The target is an Fe-S cluster protein from Cyanophyceae.

Target sequence: MALSLSGFQHSLPSLVTTTAMNSRGERWQCIRHCGACCYLSPDERQEALAALSDEQRNRYLAMVGNDGWCIHYDSGGRRCRIYSERPDFCRVSQLGELFEVESDSLDAFAMQCCRQQIRSRYGGRSAVMRRFNRAQRAPN

Starting minibinder: QNKNLVRDDIHIFLLLIGVENKDETKEFIKDYDAIAKAAGSDDEFDEKTSELFREFLKKVKEKREAAQ

A model of the two together, with the target as the first chain:
Amino acid sequence: MALSLSGFQHSLPSLVTTTAMNSRGERWQCIRHCGACCYLSPDERQEALAALSDEQRNRYLAMVGNDGWCIHYDSGGRRCRIYSERPDFCRVSQLGELFEVESDSLDAFAMQCCRQQIRSRYGGRSAVMRRFNRAQRAPN
Amino acid sequence: QNKNLVRDDIHIFLLLIGVENKDETKEFIKDYDAIAKAAGSDDEFDEKTSELFREFLKKVKEKREAAQ
């Protein structure tokens, strides 16, 4: 049992992961006019790219445009032009299919990955970040 | 950008997953979530997830090389 949960002690059977699955009532969803995950520039990803096989690296680099954005990125709409036909490595749902990861765990992971990308691209106090966070809390 | 961070990218992560990396992927997601719950700042989160991702990259690379 983890004894440190958000700065308070607590007795079993409460596990952090079980409680956190429902925190804030959030569900991951992509937002319109974001585009953060389409910034693919290799400049700050060299160590990660070096860990890929040659085939994997070629698949990634083939999508990188001259300005570091994905070749399918629509800068006017800030979205992927081929969203419904994205390759497998652009689809978080793979994790649920391959590894039987729970949908709540996928939501939490996807939200944090998106937040990291948005913060890196636009800033943690950006309009995009505020829209993203609001959308994850939407009751609908 | 922060030159000391390995910038994780969901696309690179998804390229590295596969049947042979199933356990490593599950462990990574679990540890990533734990960092998200414990980190007190965006900088701490970014630093710790970068370290975690570097460890993941090392494991996958070593496993691939051992299979050759």

All structures here are computed, and every effect on binding is a prediction rather than a measurement.

Val6→Arg/Arg64→Tyr comes out far behind the starting binder in the prediction. The variant cannot be placed reliably on the target. Binder Val6 only grazes target Glu47 and Ala48, while binder Arg64 hydrogen-bonds to the backbone of target Ala51. Losing that bond may matter, but either substitution could be responsible.

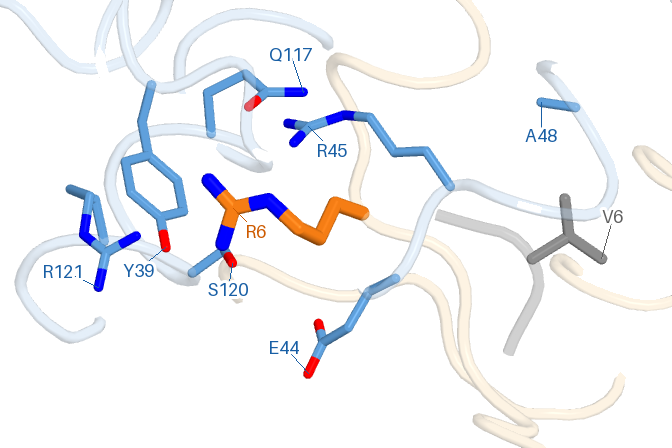
Val6→Arg laid onto the parent pose, with the old side chain gray, the new one orange and target residues, including Glu44, Arg45 and Ala48, blue. These views use one predicted model apiece and draw its polar contacts as dashes; the description keeps to bonds found in a majority of the models.

Tyr32→Glu/Arg64→Lys is expected to reduce affinity sharply. No dependable complex emerges. In the parent sequence, Tyr32 on helix 2 lies against target Phe109 and Gln112 and hydrogen-bonds to Gln116. A carboxylate probably suits that partly aromatic surface poorly, and lysine may not reproduce the backbone bond made by binder Arg64.

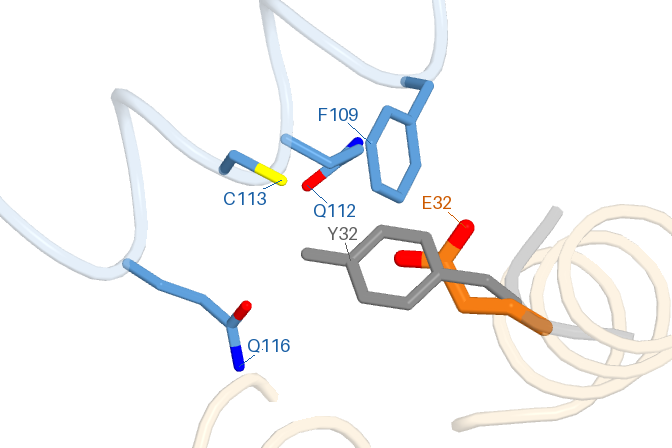
Tyr32→Glu laid onto the parent pose, beside target Phe109, Gln112 and Gln116.

Val19→Pro/Asp46→Trp comes out ahead in the prediction and becomes the parent sequence. On binder helix 3, Asp46 gives up a hydrogen bond to target Gln116 and a salt bridge to Arg119, and tryptophan rests against Gln116 instead. The binder moves, and its Asp42 also loses target Arg119. Binder position 19 makes no lasting contact either way, though proline may stiffen its loop. The two contributions cannot be separated.

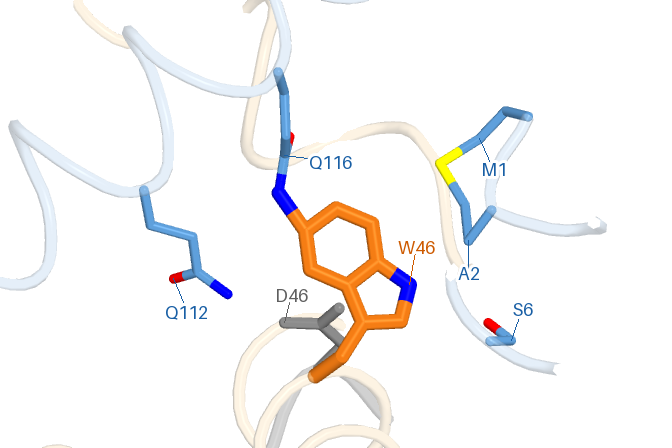
Asp46→Trp near target Gln112 and Gln116, with the old binder laid onto the new pose.

With Lys26→Tyr/Leu57→Gln, predicted affinity falls steeply, and the binding mode becomes uncertain. Leu57 on binder helix 3 covers target Ala48 and Ala51, a small nonpolar patch that a polar amide plausibly fits less well. Binder Lys26 only brushes target Glu100, but its replacement may contribute too.

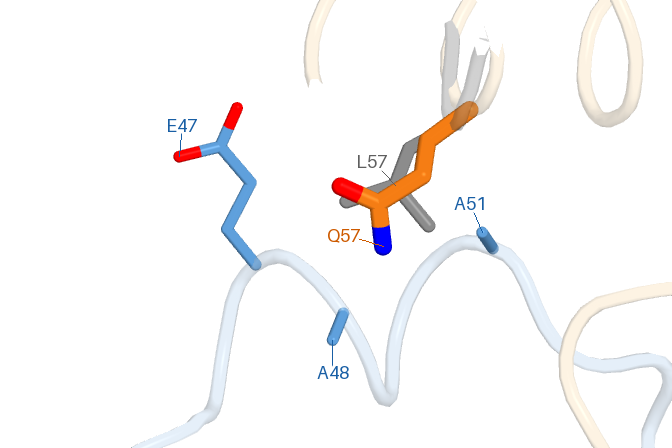
Leu57→Gln laid onto the parent pose, facing target Glu47, Ala48 and Ala51.

Ile17→Ala is expected to enhance affinity and is carried forward. The isoleucine, at the end of binder helix 1, leans on target Leu98 and Phe99, which alanine hardly reaches. Reduced contact does not itself explain the gain; perhaps the branched side chain crowds this spot.

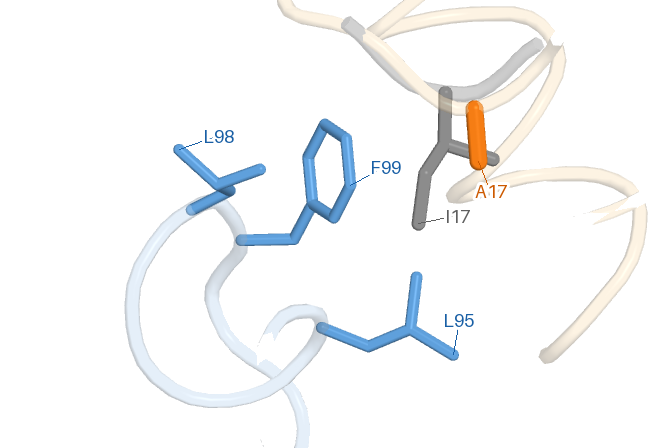
Ile17→Ala beside target Leu95, Leu98 and Phe99.

The prediction puts Asp8→Phe/Ile12→Arg ahead, and both substitutions join the parent sequence. In the loop before binder helix 1, Asp8 hydrogen-bonds to target Arg45 and Ser120. As the binder repositions, Phe8 settles against target Arg45, Ala48, Leu49 and Tyr60, much of the surface that binder Ile12 had covered. The new Arg12 lies along target Tyr60 and Phe89 and hydrogen-bonds to the backbone of Cys37. The pair may cooperate, with the ring taking over the nonpolar patch while arginine reaches a polar partner.

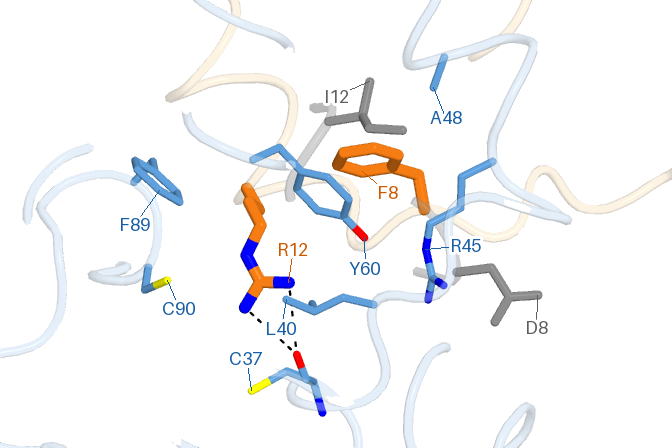
Asp8→Phe/Ile12→Arg among target Cys37, Arg45, Tyr60 and Phe89, with the old binder laid onto the new pose.

Asp33→Leu/Trp46→Asp is expected to enhance affinity, and the pair is kept. On binder helix 2, Asp33 scarcely meets target Ala108, whereas leucine fits against Ser105, Ala108 and Phe109. The restored binder Asp46 regains its hydrogen bond to target Gln116 and its salt bridge to Arg119. Both changes look chemically favorable, though neither is tested alone, and the tryptophan appears dispensable in this background.

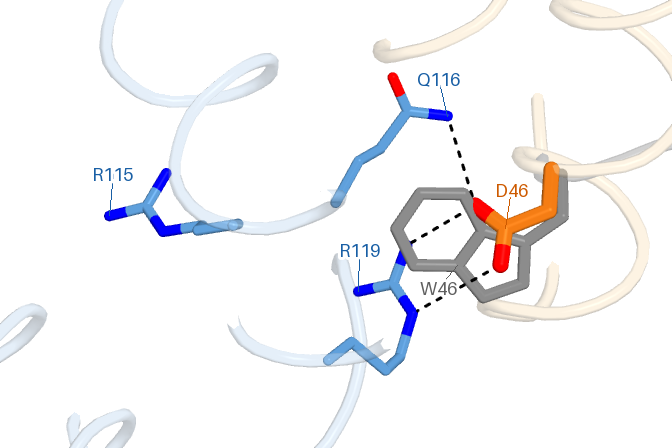
Trp46→Asp beside target Arg115, Gln116 and Arg119.

Phe45→Val comes out about level in the prediction, so the parent sequence stands. The ring on binder helix 3 rests on target Gln112 and Gln116, while valine only skims them. That packing apparently adds little.

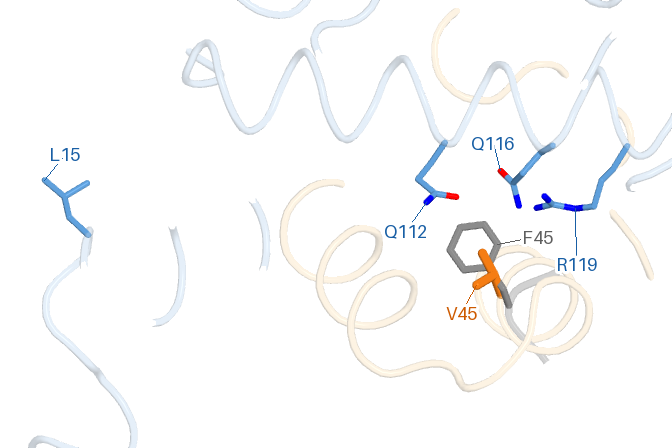
Phe45→Val near target Gln112, Gln116 and Arg119.

Phe8→Asp is expected to reduce affinity greatly, and leaves no trustworthy model of the complex. This single reversion removes the ring from target Arg45, Ala48, Leu49 and Tyr60. With binder Arg12 present, nonpolar coverage from position 8 seems important, and a possible attraction between aspartate and target Arg45 does not make up for it.

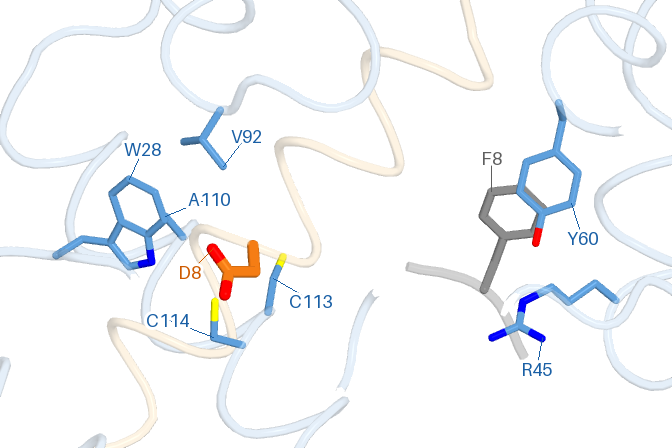
Phe8→Asp laid onto the parent pose, with target Arg45, Tyr60 and Val92.

Gly18→Tyr/Phe45→Tyr falls behind in the prediction. Binder Tyr18 gains contact with target Leu98 and Phe99, and binder Tyr45 hydrogen-bonds to the backbone of target Gln112. Among the losses, however, is the backbone bond from binder Ala17 to target Gln56. The loop may need glycine's flexibility, but the contacts do not settle the cause.

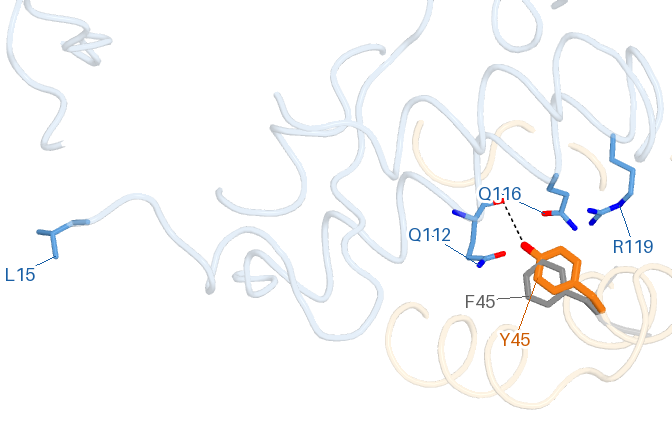
Phe45→Tyr near target Gln112, Gln116 and Arg119.

Leu15→Ser/Lys37→Trp leaves predicted affinity essentially unchanged and is not retained. On binder helix 1, serine keeps the leucine's contact with target Phe89 but loses Gln94 and Leu95. Binder Trp37 reaches target Ala20, where lysine had no regular partner. Either both effects are small or they offset each other.

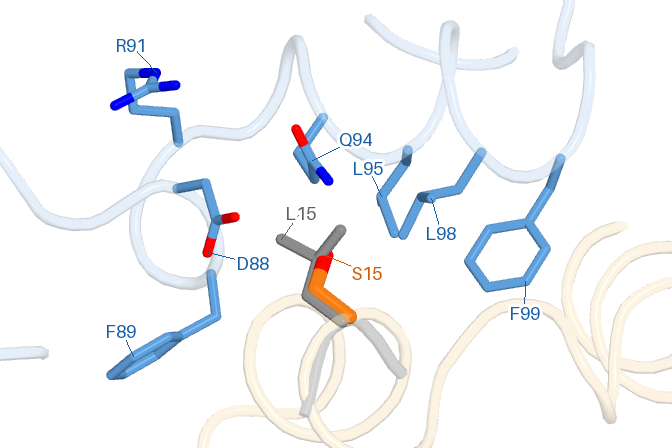
Leu15→Ser beside target Phe89, Gln94 and Leu95.

Phe8→Met/Ala36→Arg roughly ties with the parent sequence in the prediction and is set aside. Methionine covers the same target residues as the ring, Arg45, Ala48, Leu49 and Tyr60, suggesting that nonpolar bulk matters more than aromaticity. Binder Arg36 adds a hydrogen bond to target Gln112 but brings its positive charge close to target Arg119.

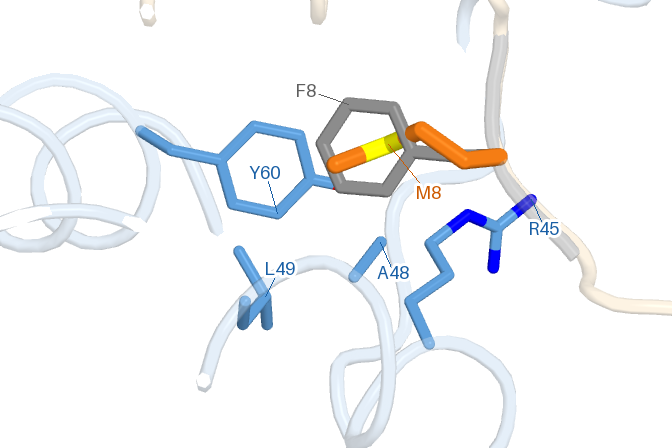
Phe8→Met against target Arg45, Ala48, Leu49 and Tyr60.

Phe13→Lys/Lys22→Gln is expected to reduce affinity. Phe13 on binder helix 1 sits against target Ala48 and Leu52. Lysine keeps Ala48 but approaches the like charge of target Arg45, and binder Phe8 loses much of its packing. Binder Gln22 still touches target Phe99 but lacks the lysine's salt bridge to Glu100. Either electrostatic change could be costly.

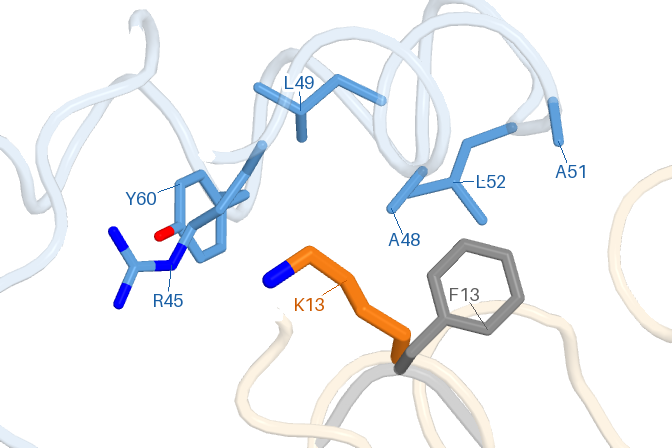
Phe13→Lys near target Arg45, Ala48 and Leu52.

For Arg7→Ile/Tyr32→Phe, the prediction is about even, and the parent sequence stays. Binder position 7 trades target Glu44 and a hydrogen bond to Ser120 for contact with Arg45. Binder Phe32 remains on target Phe109 and Gln112 without the tyrosine's bonds to Gln116 and the Cys113 backbone. The ring may matter more than the hydroxyl, although rearranged contacts around binder Phe8 and Phe13 blur the comparison.

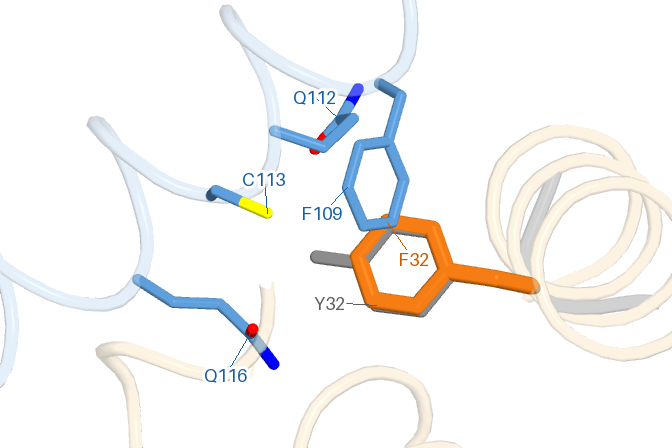
Tyr32→Phe beside target Phe109, Gln112, Cys113 and Gln116.

Ala39→Ile/Arg64→Lys lands far behind in the prediction. Arg64 on binder helix 3 hydrogen-bonds to the backbones of target Ala51 and Leu52, whereas lysine only grazes Ala50 and Ala51. The binder shifts, and its Phe8 leaves target Arg45, Ala48 and Leu49. Binder position 39 has no consistent target contact either way, so loss of arginine's branched hydrogen-bonding group is the likelier, though unproven, cause.

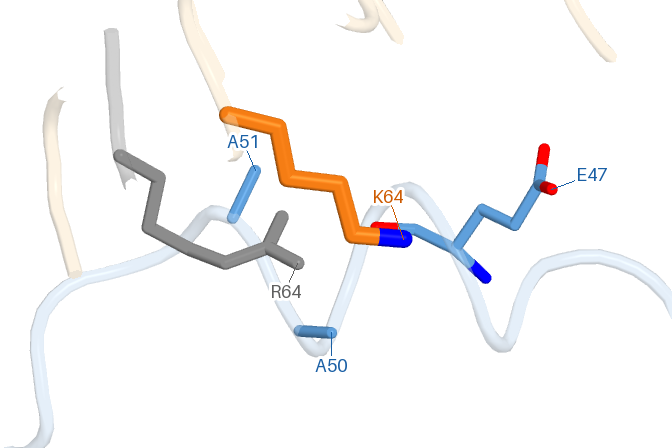
Arg64→Lys near target Glu47, Ala50 and Ala51, with the old binder laid onto the new pose.

Thr25→Ala has no appreciable effect on predicted affinity and is not adopted. Both side chains reach target Phe99 from binder helix 2, so the threonine hydroxyl seems unnecessary.

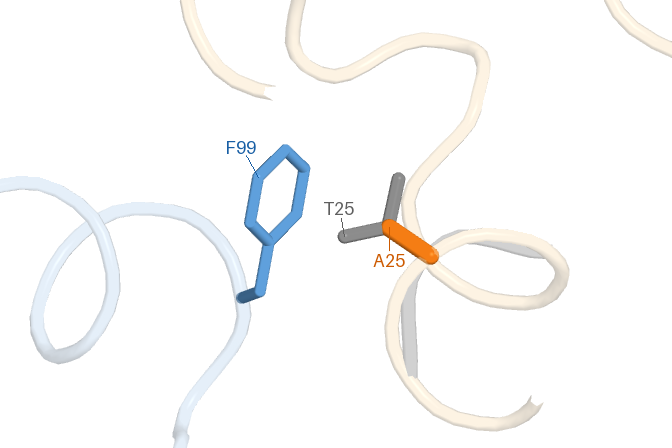
Thr25→Ala beside target Phe99.

Thr25→Ile/Gly40→Asp also comes out level in the prediction, leaving the parent sequence in place. Isoleucine maintains the contact with target Phe99, with no evident benefit from its extra bulk. Binder loop position 40 has no stable target partner before or after.

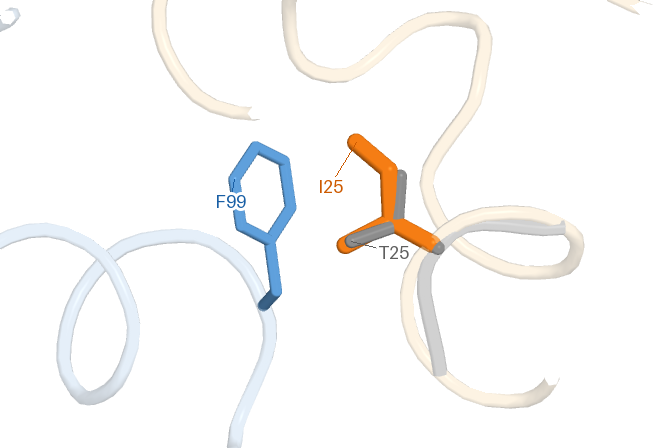
Thr25→Ile beside target Phe99.

Leu16→His/Thr25→Lys is expected to reduce affinity. Leu16 on binder helix 1 nestles among target Leu52, Tyr60 and Phe89, and its backbone bonds to Gln56. The more polar histidine keeps only the two aromatic neighbors. Binder Lys25 still meets target Phe99 from a position that tolerates alanine and isoleucine, which points toward histidine as the cause without excluding the added charge.

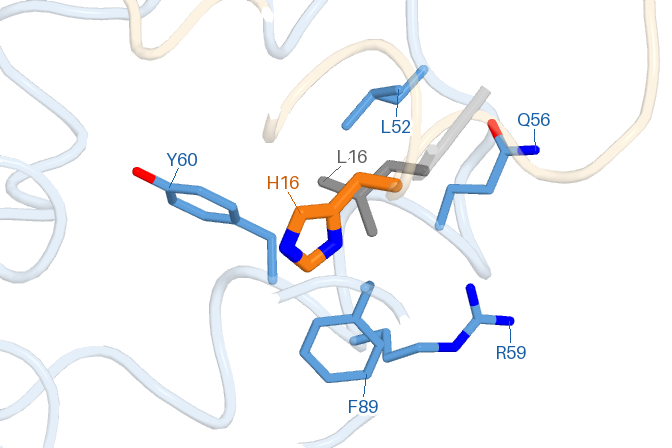
Leu16→His among target Leu52, Gln56, Tyr60 and Phe89.

The best design overall carries Asp8→Phe/Ile12→Arg/Ile17→Ala/Val19→Pro/Asp33→Leu. It comes out far ahead of the starting binder in the prediction, with a confidently modeled interface.

Final sequence: QNKNLVRFDIHRFLLLAGPENKDETKEFIKDYLAIAKAAGSDDEFDEKTSELFREFLKKVKEKREAAQ

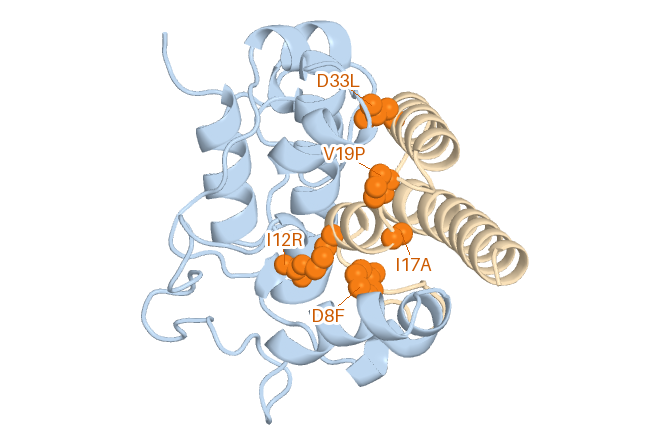
The whole final complex, with the target pale blue, the binder pale orange and side chains that differ from the start as orange spheres.

The predictions favor a binder that covers the target's nonpolar patches and secures their edges with polar bonds. The clearest preference is for a large hydrophobic side chain at binder position 8, phenylalanine or methionine, over target Ala48, Leu49 and Tyr60, alongside binder Arg12 reaching the target's Cys37 backbone. Binder Phe13, Leu16 and Leu57 extend the nonpolar coverage, while an aromatic residue at 32 and leucine at 33 suit target Phe109. At the edges, binder Arg64 holds the backbone of target Ala51 and Leu52, and binder Asp42 and Asp46 complement target Arg119. Most of these assignments rest on paired substitutions and remain inferences.

Alanine is favored over isoleucine at binder position 17, while positions 25 and 45 tolerate smaller side chains. The predictions argue most directly against aspartate at binder position 8 once Arg12 is present. More tentatively, they discourage charge at 13 or 32, polar residues at 16 or 57, a bulky residue at 18, and lysine or tyrosine in place of binder Arg64.